Interviewer: This site on the minor tail protein from Alphaproteobacteria mixes aromatic and aliphatic side chains with charged ones, mostly on helices. A binder has to cover the oily surface while leaving those charges either water or a partner.

The target's sequence is: MSKELVKNVQEPVAYRYAVPRLNPERPEWHYTMTKTKPDSQPLYASRKWVGLDDDEVHQAFCHAEYETPYSWDEDPEAWCKAFYNYVEAKLREKNQ

The starting minibinder's sequence is: SVLEIIKSNIKLLVNTPDENFPSNVRSIKDIIIDALIEKGYSEEESQLIFEAIVYVVMKIRKRKKKKKKKKKKKKKQ

Folding the sequences together gives this model.
């Protein structure tokens, strides 16, 4: 697999920007259909991003918990690495 | 690193009292999604990963509560 990532570029469907309010650490987001500010954040539609169903997330849990040398209680760092890698791989498989 | 952020926040959520759990999930959502976006995931993919994280947090919390109930039931001292 020597080819770079296939073209997945989407056009944004909307934009958002933060508006400072009473609490400057919790800004209010405004949503617009076009870019209205230089710092507007683009938003993309999931045209049909397929998530993991409950069974697939359960399988990721089982992989991390039972298919590695350590459970969550024994080594949370190794558990998280295994779980995260499994979820990422499954999502990529389903959303090529 | 994104793994350290995920680990720290799963630990936090797993140990969060029930009354604080919805608030803490909301606070951590932005932290985890921002870390995933910085690593290169799209916002939509980051959201899906975050949802999987919340699911396993709830699963671990449920198992913890069952273990506590069993210990209390078994015999007190």
């Amino acid at each position: 697999m020597s080819k770079e990532l296939v073209k997945n570029v989407q056009e944004p469907v909307a934009y958002r920007y933060a508006v400072p309010r009473l609490n400057p650490e919790r800004p209010e987001w405004h949503y617009t259909m076009t870019k209205t500010k230089p710092d507007s954040q683009p938003l993309y539609a999931s045209r049909k991003w397929v998530g993991l169903d409950d069974d697939e997330v359960h399988q990721a849990f089982c992989h991390a918990e039972y298919e590695t040398p350590y459970s969550w209680d024994e080594d949370p760092e190794a558990w998280c690495k295994a779980f995260y890698n499994y979820v990422e791989a499954k999502l990529r498989e389903k959303n090529q | 690193s994104v793994l350290e952020i995920i680990k720290s926040n799963i630990k936090l959520l797993v140990n969060t009292p029930d009354e604080n759990f919805p608030s803490n999930v909301r606070s951590i959502k932005d932290i985890i999604i921002d870390a995933l976006i910085e690593k290169g995931y799209s916002e939509e993919e980051s959201q899906l990963i975050f949802e999987a994280i919340v699911y396993v947090v709830m699963k671990i919390r449920k198992r913890k509560k069952k273990k506590k109930k069993k210990k209390k039931k078994k015999k007190k001292q």

How do they meet?

Designer: Every structure and outcome here is a computed prediction, with no assay behind it. The binder's first helix lies against target Trp72 and the stretch from Pro76 to Tyr84. Its second helix and the following loop also reach Tyr84. Its third helix runs from target Trp49 past Val57 and Phe61 to Trp72 and Trp79. Each step alters the best design so far, the incumbent, and is judged against it.

Interviewer: What happens on changing binder leucine 3 to arginine?

Designer: It is predicted to weaken binding greatly. Leu3, in the first helix, rests against target Lys81 and Tyr84, and the variant has no reliable placement, so its contacts are unknown. Leucine's size and shape may suit that spot, and a positive charge beside Lys81 could add a penalty.

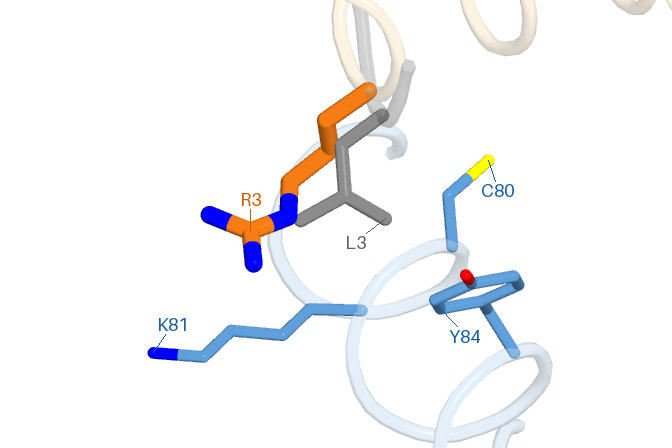
Binder leucine 3 (gray) to arginine (orange), with target Cys80, Lys81 and Tyr84 in blue. These views use one predicted model apiece and draw its polar contacts as dashes; the discussion ignores those that don't recur across predictions.

Interviewer: How about leucine 3 to methionine, glutamate 44 to proline and tyrosine 55 to phenylalanine?

Designer: A large predicted loss, with no dependable bound structure. Besides altering Leu3, this replaces two third-helix residues: Glu44, against target Trp49, and Tyr55, against target Asp54 and Val57. Proline can disturb a helix and phenylalanine lacks tyrosine's hydroxyl, but the effects cannot be separated.

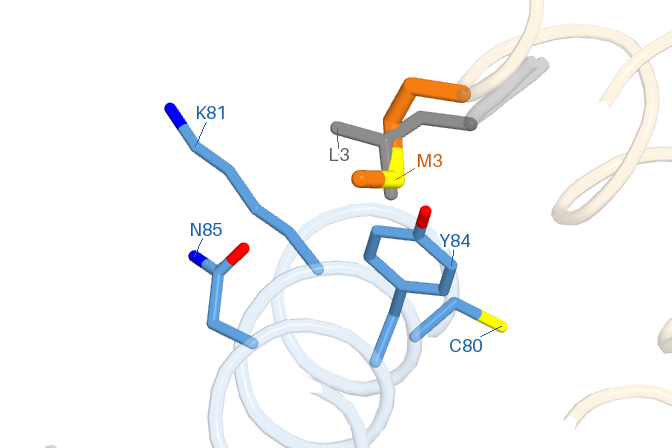
Leucine 3 to methionine, beside target Lys81, Tyr84 and Asn85.

Interviewer: And leucine 3 to phenylalanine alone?

Designer: Predicted binding weakens sharply, and the binder's position becomes uncertain. Phenylalanine is also oily, so hydrophobicity alone seems insufficient. Its rigid ring may fit poorly where leucine meets target Lys81 and Tyr84.

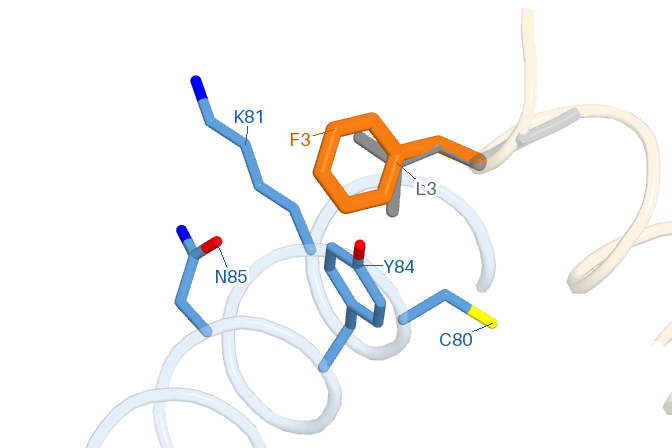
Leucine 3 to phenylalanine, near target Cys80, Lys81 and Tyr84.

Interviewer: The next step takes lysine 39 to valine, lysine 59 to tyrosine and lysine 67 to arginine.

Designer: The predicted loss is large. Lys39, in the second helix, only grazes target Tyr84, as Lys67 in the third does Asp73. Lys59, also in the third, hydrogen-bonds to target His58 and lies against Phe61. Without a trustworthy model of the new complex, no single change can be blamed.

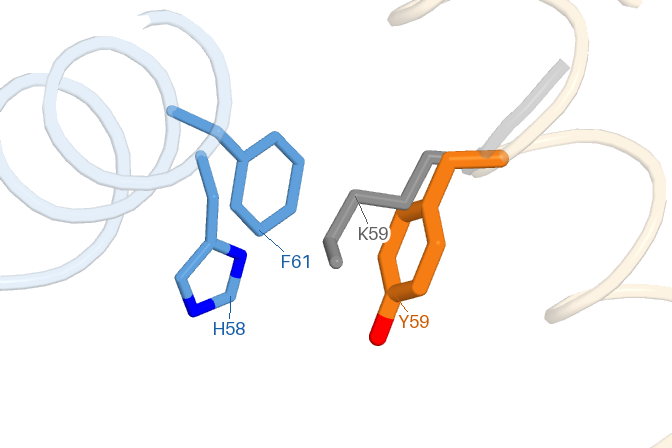
Lysine 59 to tyrosine, with target His58 and Phe61.

Interviewer: What about leucine 36 to valine?

Designer: That is predicted to weaken binding severely, leaving the new contacts unresolved. Leu36 reaches from the second helix to target Tyr84. Valine is shorter and less suited to helices, so it may fall short of the ring or unsettle the helix.

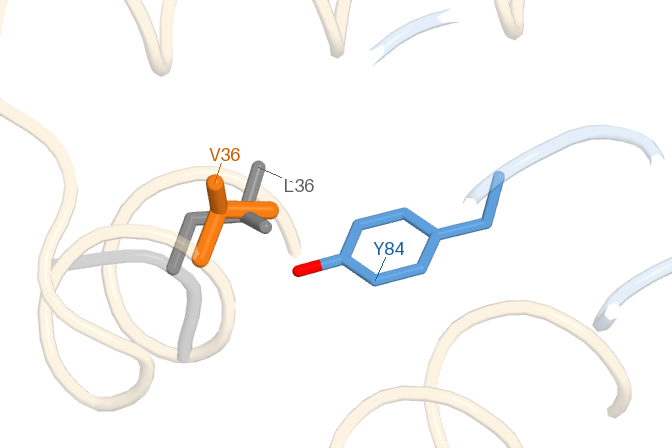
Leucine 36 to valine, next to target Tyr84.

Interviewer: Glutamate 45 to glutamine?

Designer: A large predicted loss. Glu45, early in the third helix, leans on target Trp49, and the variant cannot be placed with confidence. Glutamine keeps roughly the same shape, which suggests that the negative charge matters, perhaps because target Arg92 is nearby.

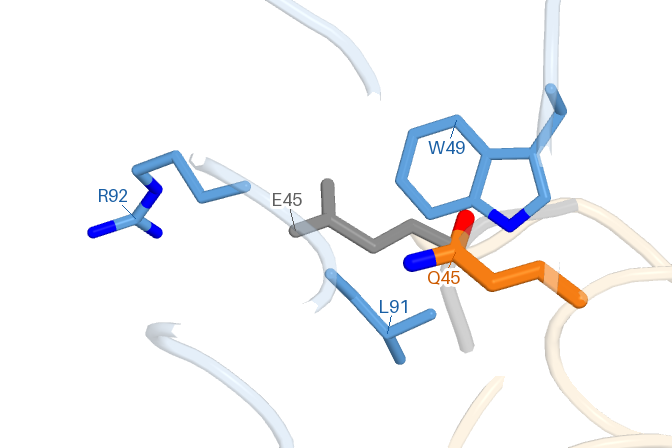
Glutamate 45 to glutamine, among target Trp49, Leu91 and Arg92.

Interviewer: How does lysine 59 to glutamine fare?

Designer: It is predicted to weaken binding, though less drastically. Glutamine stays against target Phe61 but loses the hydrogen bond to His58, which binder Tyr55 now touches. A polar amide may be a poor partner for these rings, offering little in return for what lysine supplies.

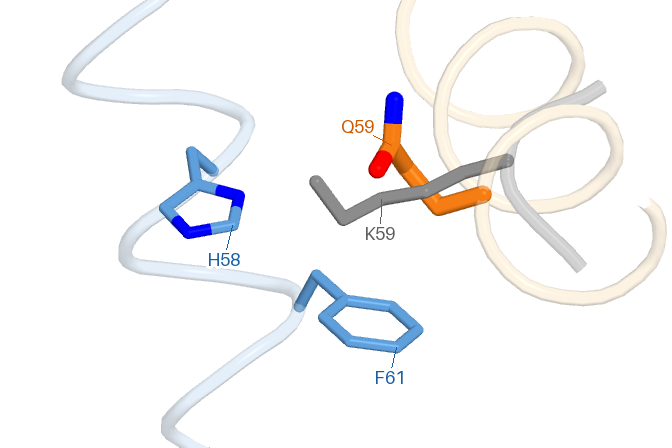
Lysine 59 to glutamine, beside target His58 and Phe61.

Interviewer: And isoleucine 53 to phenylalanine?

Designer: Predicted binding falls steeply. Ile53, in the third helix, only brushes target Phe83, and the variant gives no convincing complex. So faint a contact does not explain the result, though the larger ring might crowd the interface or the binder's own core.

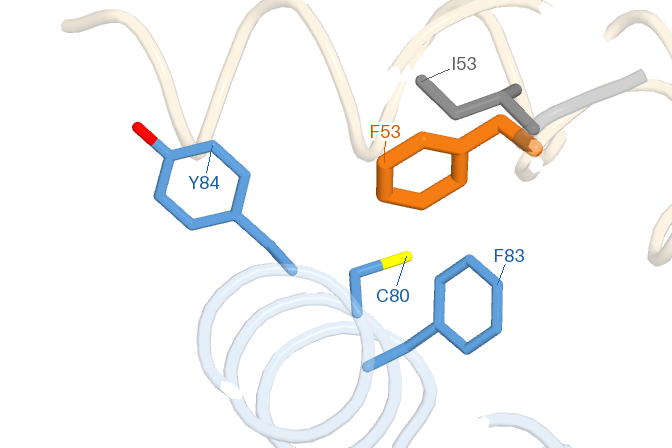
Isoleucine 53 to phenylalanine, near target Cys80, Phe83 and Tyr84.

Interviewer: What comes of isoleucine 60 to tyrosine?

Designer: A heavy predicted loss, with the binding arrangement in doubt. Ile60 nestles against target Trp72 and Trp79 from the third helix. That space plausibly suits a compact hydrocarbon better than a long ring with a polar tip.

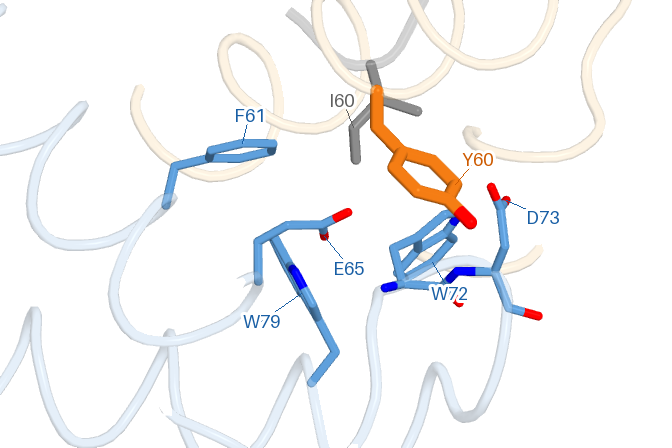
Isoleucine 60 to tyrosine, among target Phe61, Trp72 and Trp79.

Interviewer: Now lysine 11 to arginine, glutamate 43 to phenylalanine and glutamate 45 to arginine.

Designer: Together they are predicted to weaken binding greatly. Lys11, in the first helix, meets target Trp72 and Pro76, while Glu43, in the third, has no lasting target contact. The new contacts are unknown. Reversing the charge at 45 could hurt, in keeping with the glutamine result there, but this step does not isolate it.

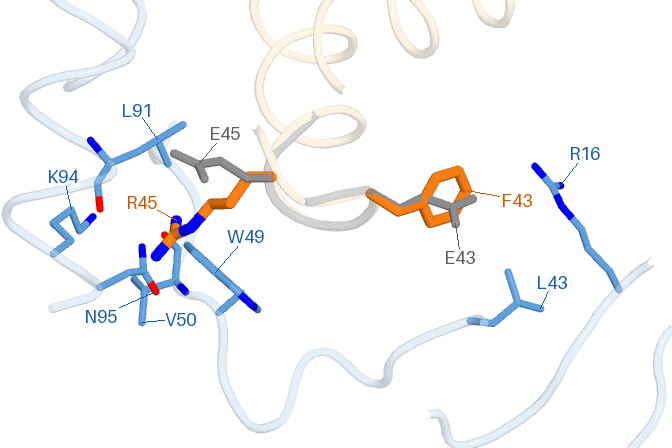
Glutamate 45 to arginine and glutamate 43 to phenylalanine, with target Arg16, Trp49, Leu91 and Lys94.

Interviewer: What of lysine 7 to glycine, leucine 48 to phenylalanine and lysine 59 to arginine?

Designer: The predicted loss is again large, and no clear placement emerges. Lys7, in the first helix, lies along target Pro76, Glu77 and Cys80, and Leu48, in the third, fits against Trp49, Gly51 and Leu91. Glycine removes a side chain and loosens helices, while the other changes add bulk. Any could contribute.

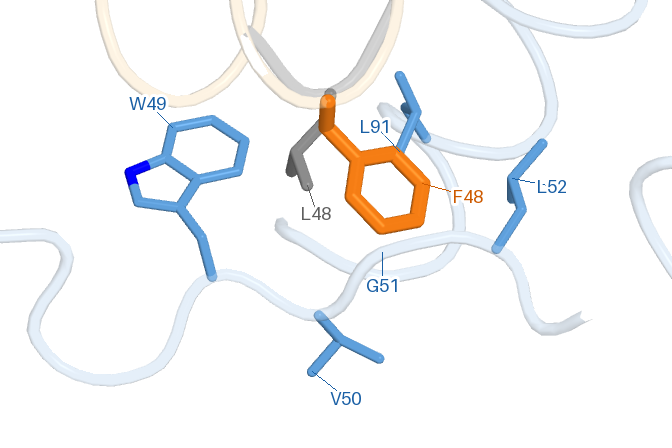
Leucine 48 to phenylalanine, near target Trp49, Gly51 and Leu91.

Interviewer: And lysine 39 to arginine, glutamate 45 to serine and isoleucine 60 to threonine?

Designer: Binding is predicted to weaken markedly, so the starting design remains the incumbent. The complex is too uncertain to read. Serine drops the charge beside target Trp49, and threonine brings a hydroxyl to Trp72 and Trp79, both plausible costs that cannot be told apart here.

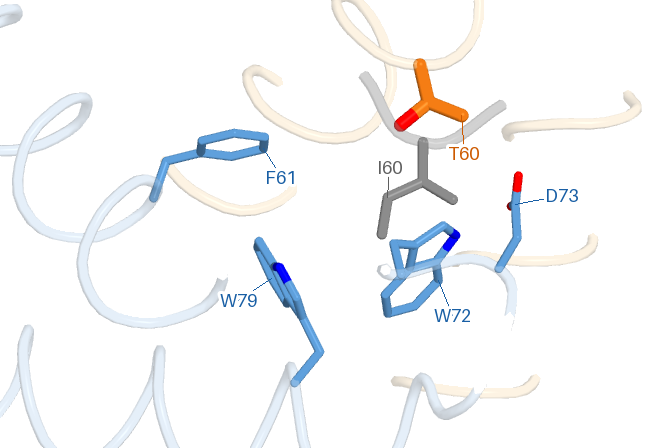
Isoleucine 60 to threonine, with target Phe61, Trp72 and Trp79.

Interviewer: What about lysine 59 to isoleucine?

Designer: A large predicted gain, and this becomes the incumbent. Ile59 gives up the hydrogen bond and lies against both target His58 and Phe61. Binder Ile60 now reaches Phe61 too, although binder Arg63 loses its salt bridge to target Glu65. Glutamine also loses that hydrogen bond, so the difference probably lies in covering the rings with a compact, nonpolar side chain.

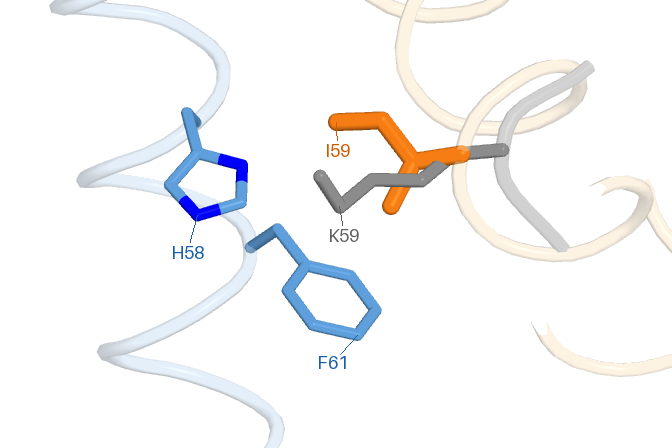
Lysine 59 to isoleucine, beside target His58 and Phe61.

Interviewer: Next come aspartate 34 to asparagine, glutamate 38 to lysine and tyrosine 41 to asparagine.

Designer: They are predicted to strengthen binding, and all three join Ile59 in the incumbent. Positions 34 and 38, in the second helix, have no persistent target contact before or after. In the loop, Asn41 keeps tyrosine's hydrogen bonds to target Tyr84 and Glu88, but now rests only against Tyr84.

Elsewhere, binder Leu36 and Lys39 gain contact with Tyr84, and the bridge from Arg63 to target Glu65 returns. Binder Ile6, Glu45 and Ile59 lose packing against target Tyr84, Arg92 and His58, respectively. A smaller loop residue may let the second helix settle closer, but the altered surface charge could also matter.

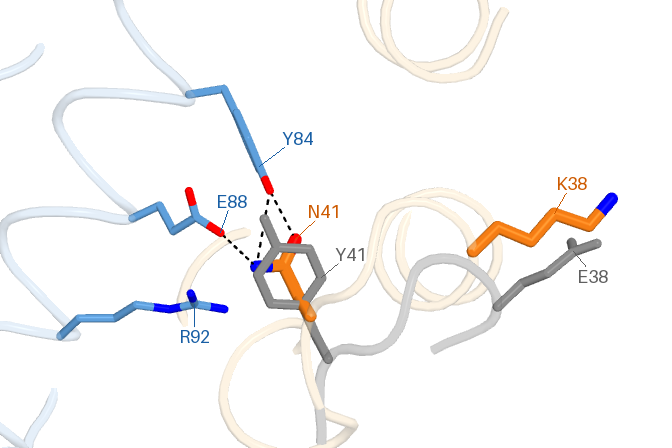
Tyrosine 41 to asparagine and glutamate 38 to lysine, with target Tyr84, Glu88 and Arg92.

Interviewer: How about glutamate 4 to serine, lysine 7 to methionine and lysine 11 to arginine?

Designer: These bring a large predicted loss and no reliable complex. Glu4 sits near target Glu77, so removing its charge might seem helpful. But the step also removes Lys7's positive charge beside Glu77 and alters the side chain against target Trp72 and Pro76. Which first-helix change is costly remains open.

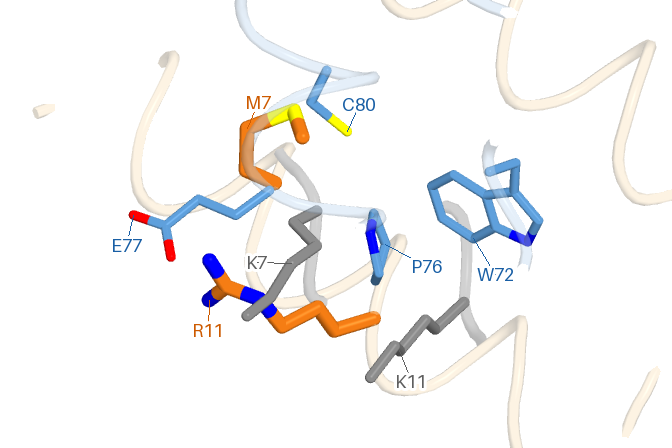
Lysine 7 to methionine and lysine 11 to arginine, near target Trp72, Pro76, Glu77 and Cys80.

Interviewer: And glutamate 43 to valine?

Designer: Predicted binding is essentially unchanged, so the incumbent stays. Where glutamate has no stable partner, valine skims target Val13 and Ala14. Binder Ile33 and Ile37 also meet target Met33 and Tyr31, respectively, but these added contacts bring no evident benefit.

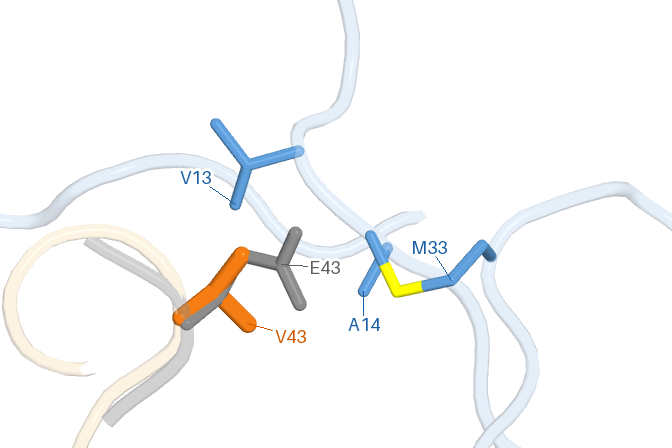
Glutamate 43 to valine, with target Val13, Ala14 and Met33.

Interviewer: Which design comes out best overall?

Designer: The one carrying lysine 59 to isoleucine, aspartate 34 to asparagine, glutamate 38 to lysine and tyrosine 41 to asparagine. It shows a large predicted gain over the start, with a confidently modelled interface.

Its sequence is: SVLEIIKSNIKLLVNTPDENFPSNVRSIKDIIINALIKKGNSEEESQLIFEAIVYVVMIIRKRKKKKKKKKKKKKKQ

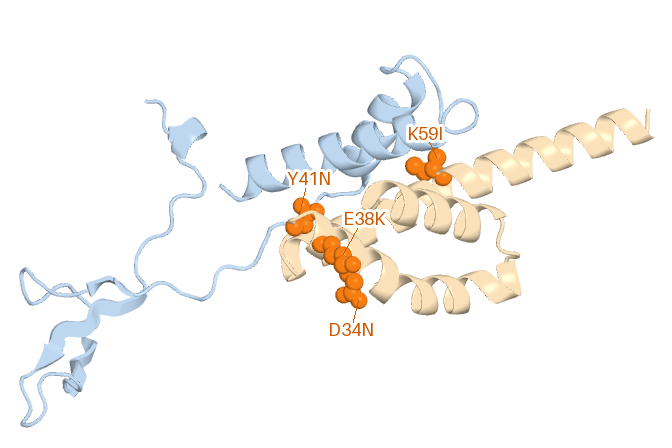
The whole final complex, with the target pale blue, the binder pale orange and side chains that differ from the start as orange spheres.

Interviewer: So what does this target want from a binder?

Designer: The predictions favor compact, nonpolar side chains along the third helix: Leu48 against target Trp49 and Leu91, Ala52 against Val57 and Val87, and Val56, Ile59 and Ile60 over the target's cluster of Phe61, Trp72, Trp79 and Phe83. Isoleucine at 59 is the only gain traced to a single change. Around target Tyr84, they favor leucines at binder positions 3 and 36, with a hydrogen-bonding residue at 41.

Opposite charges border these patches in the final model, where binder Glu45, Arg63 and Lys67 pair with target Arg92, Glu65 and Asp73. Of those, only Glu45 is changed on its own, and its charge seems worth keeping. Lysines 7 and 11 are prudent to retain, though the evidence comes from combined changes.

The predictions argue against aromatic bulk at 3, 53 and 60, arginine at 3, valine at 36 and glutamine at 45 or 59. Although this site is rich in rings, they favor covering it with aliphatic side chains of closely matched size.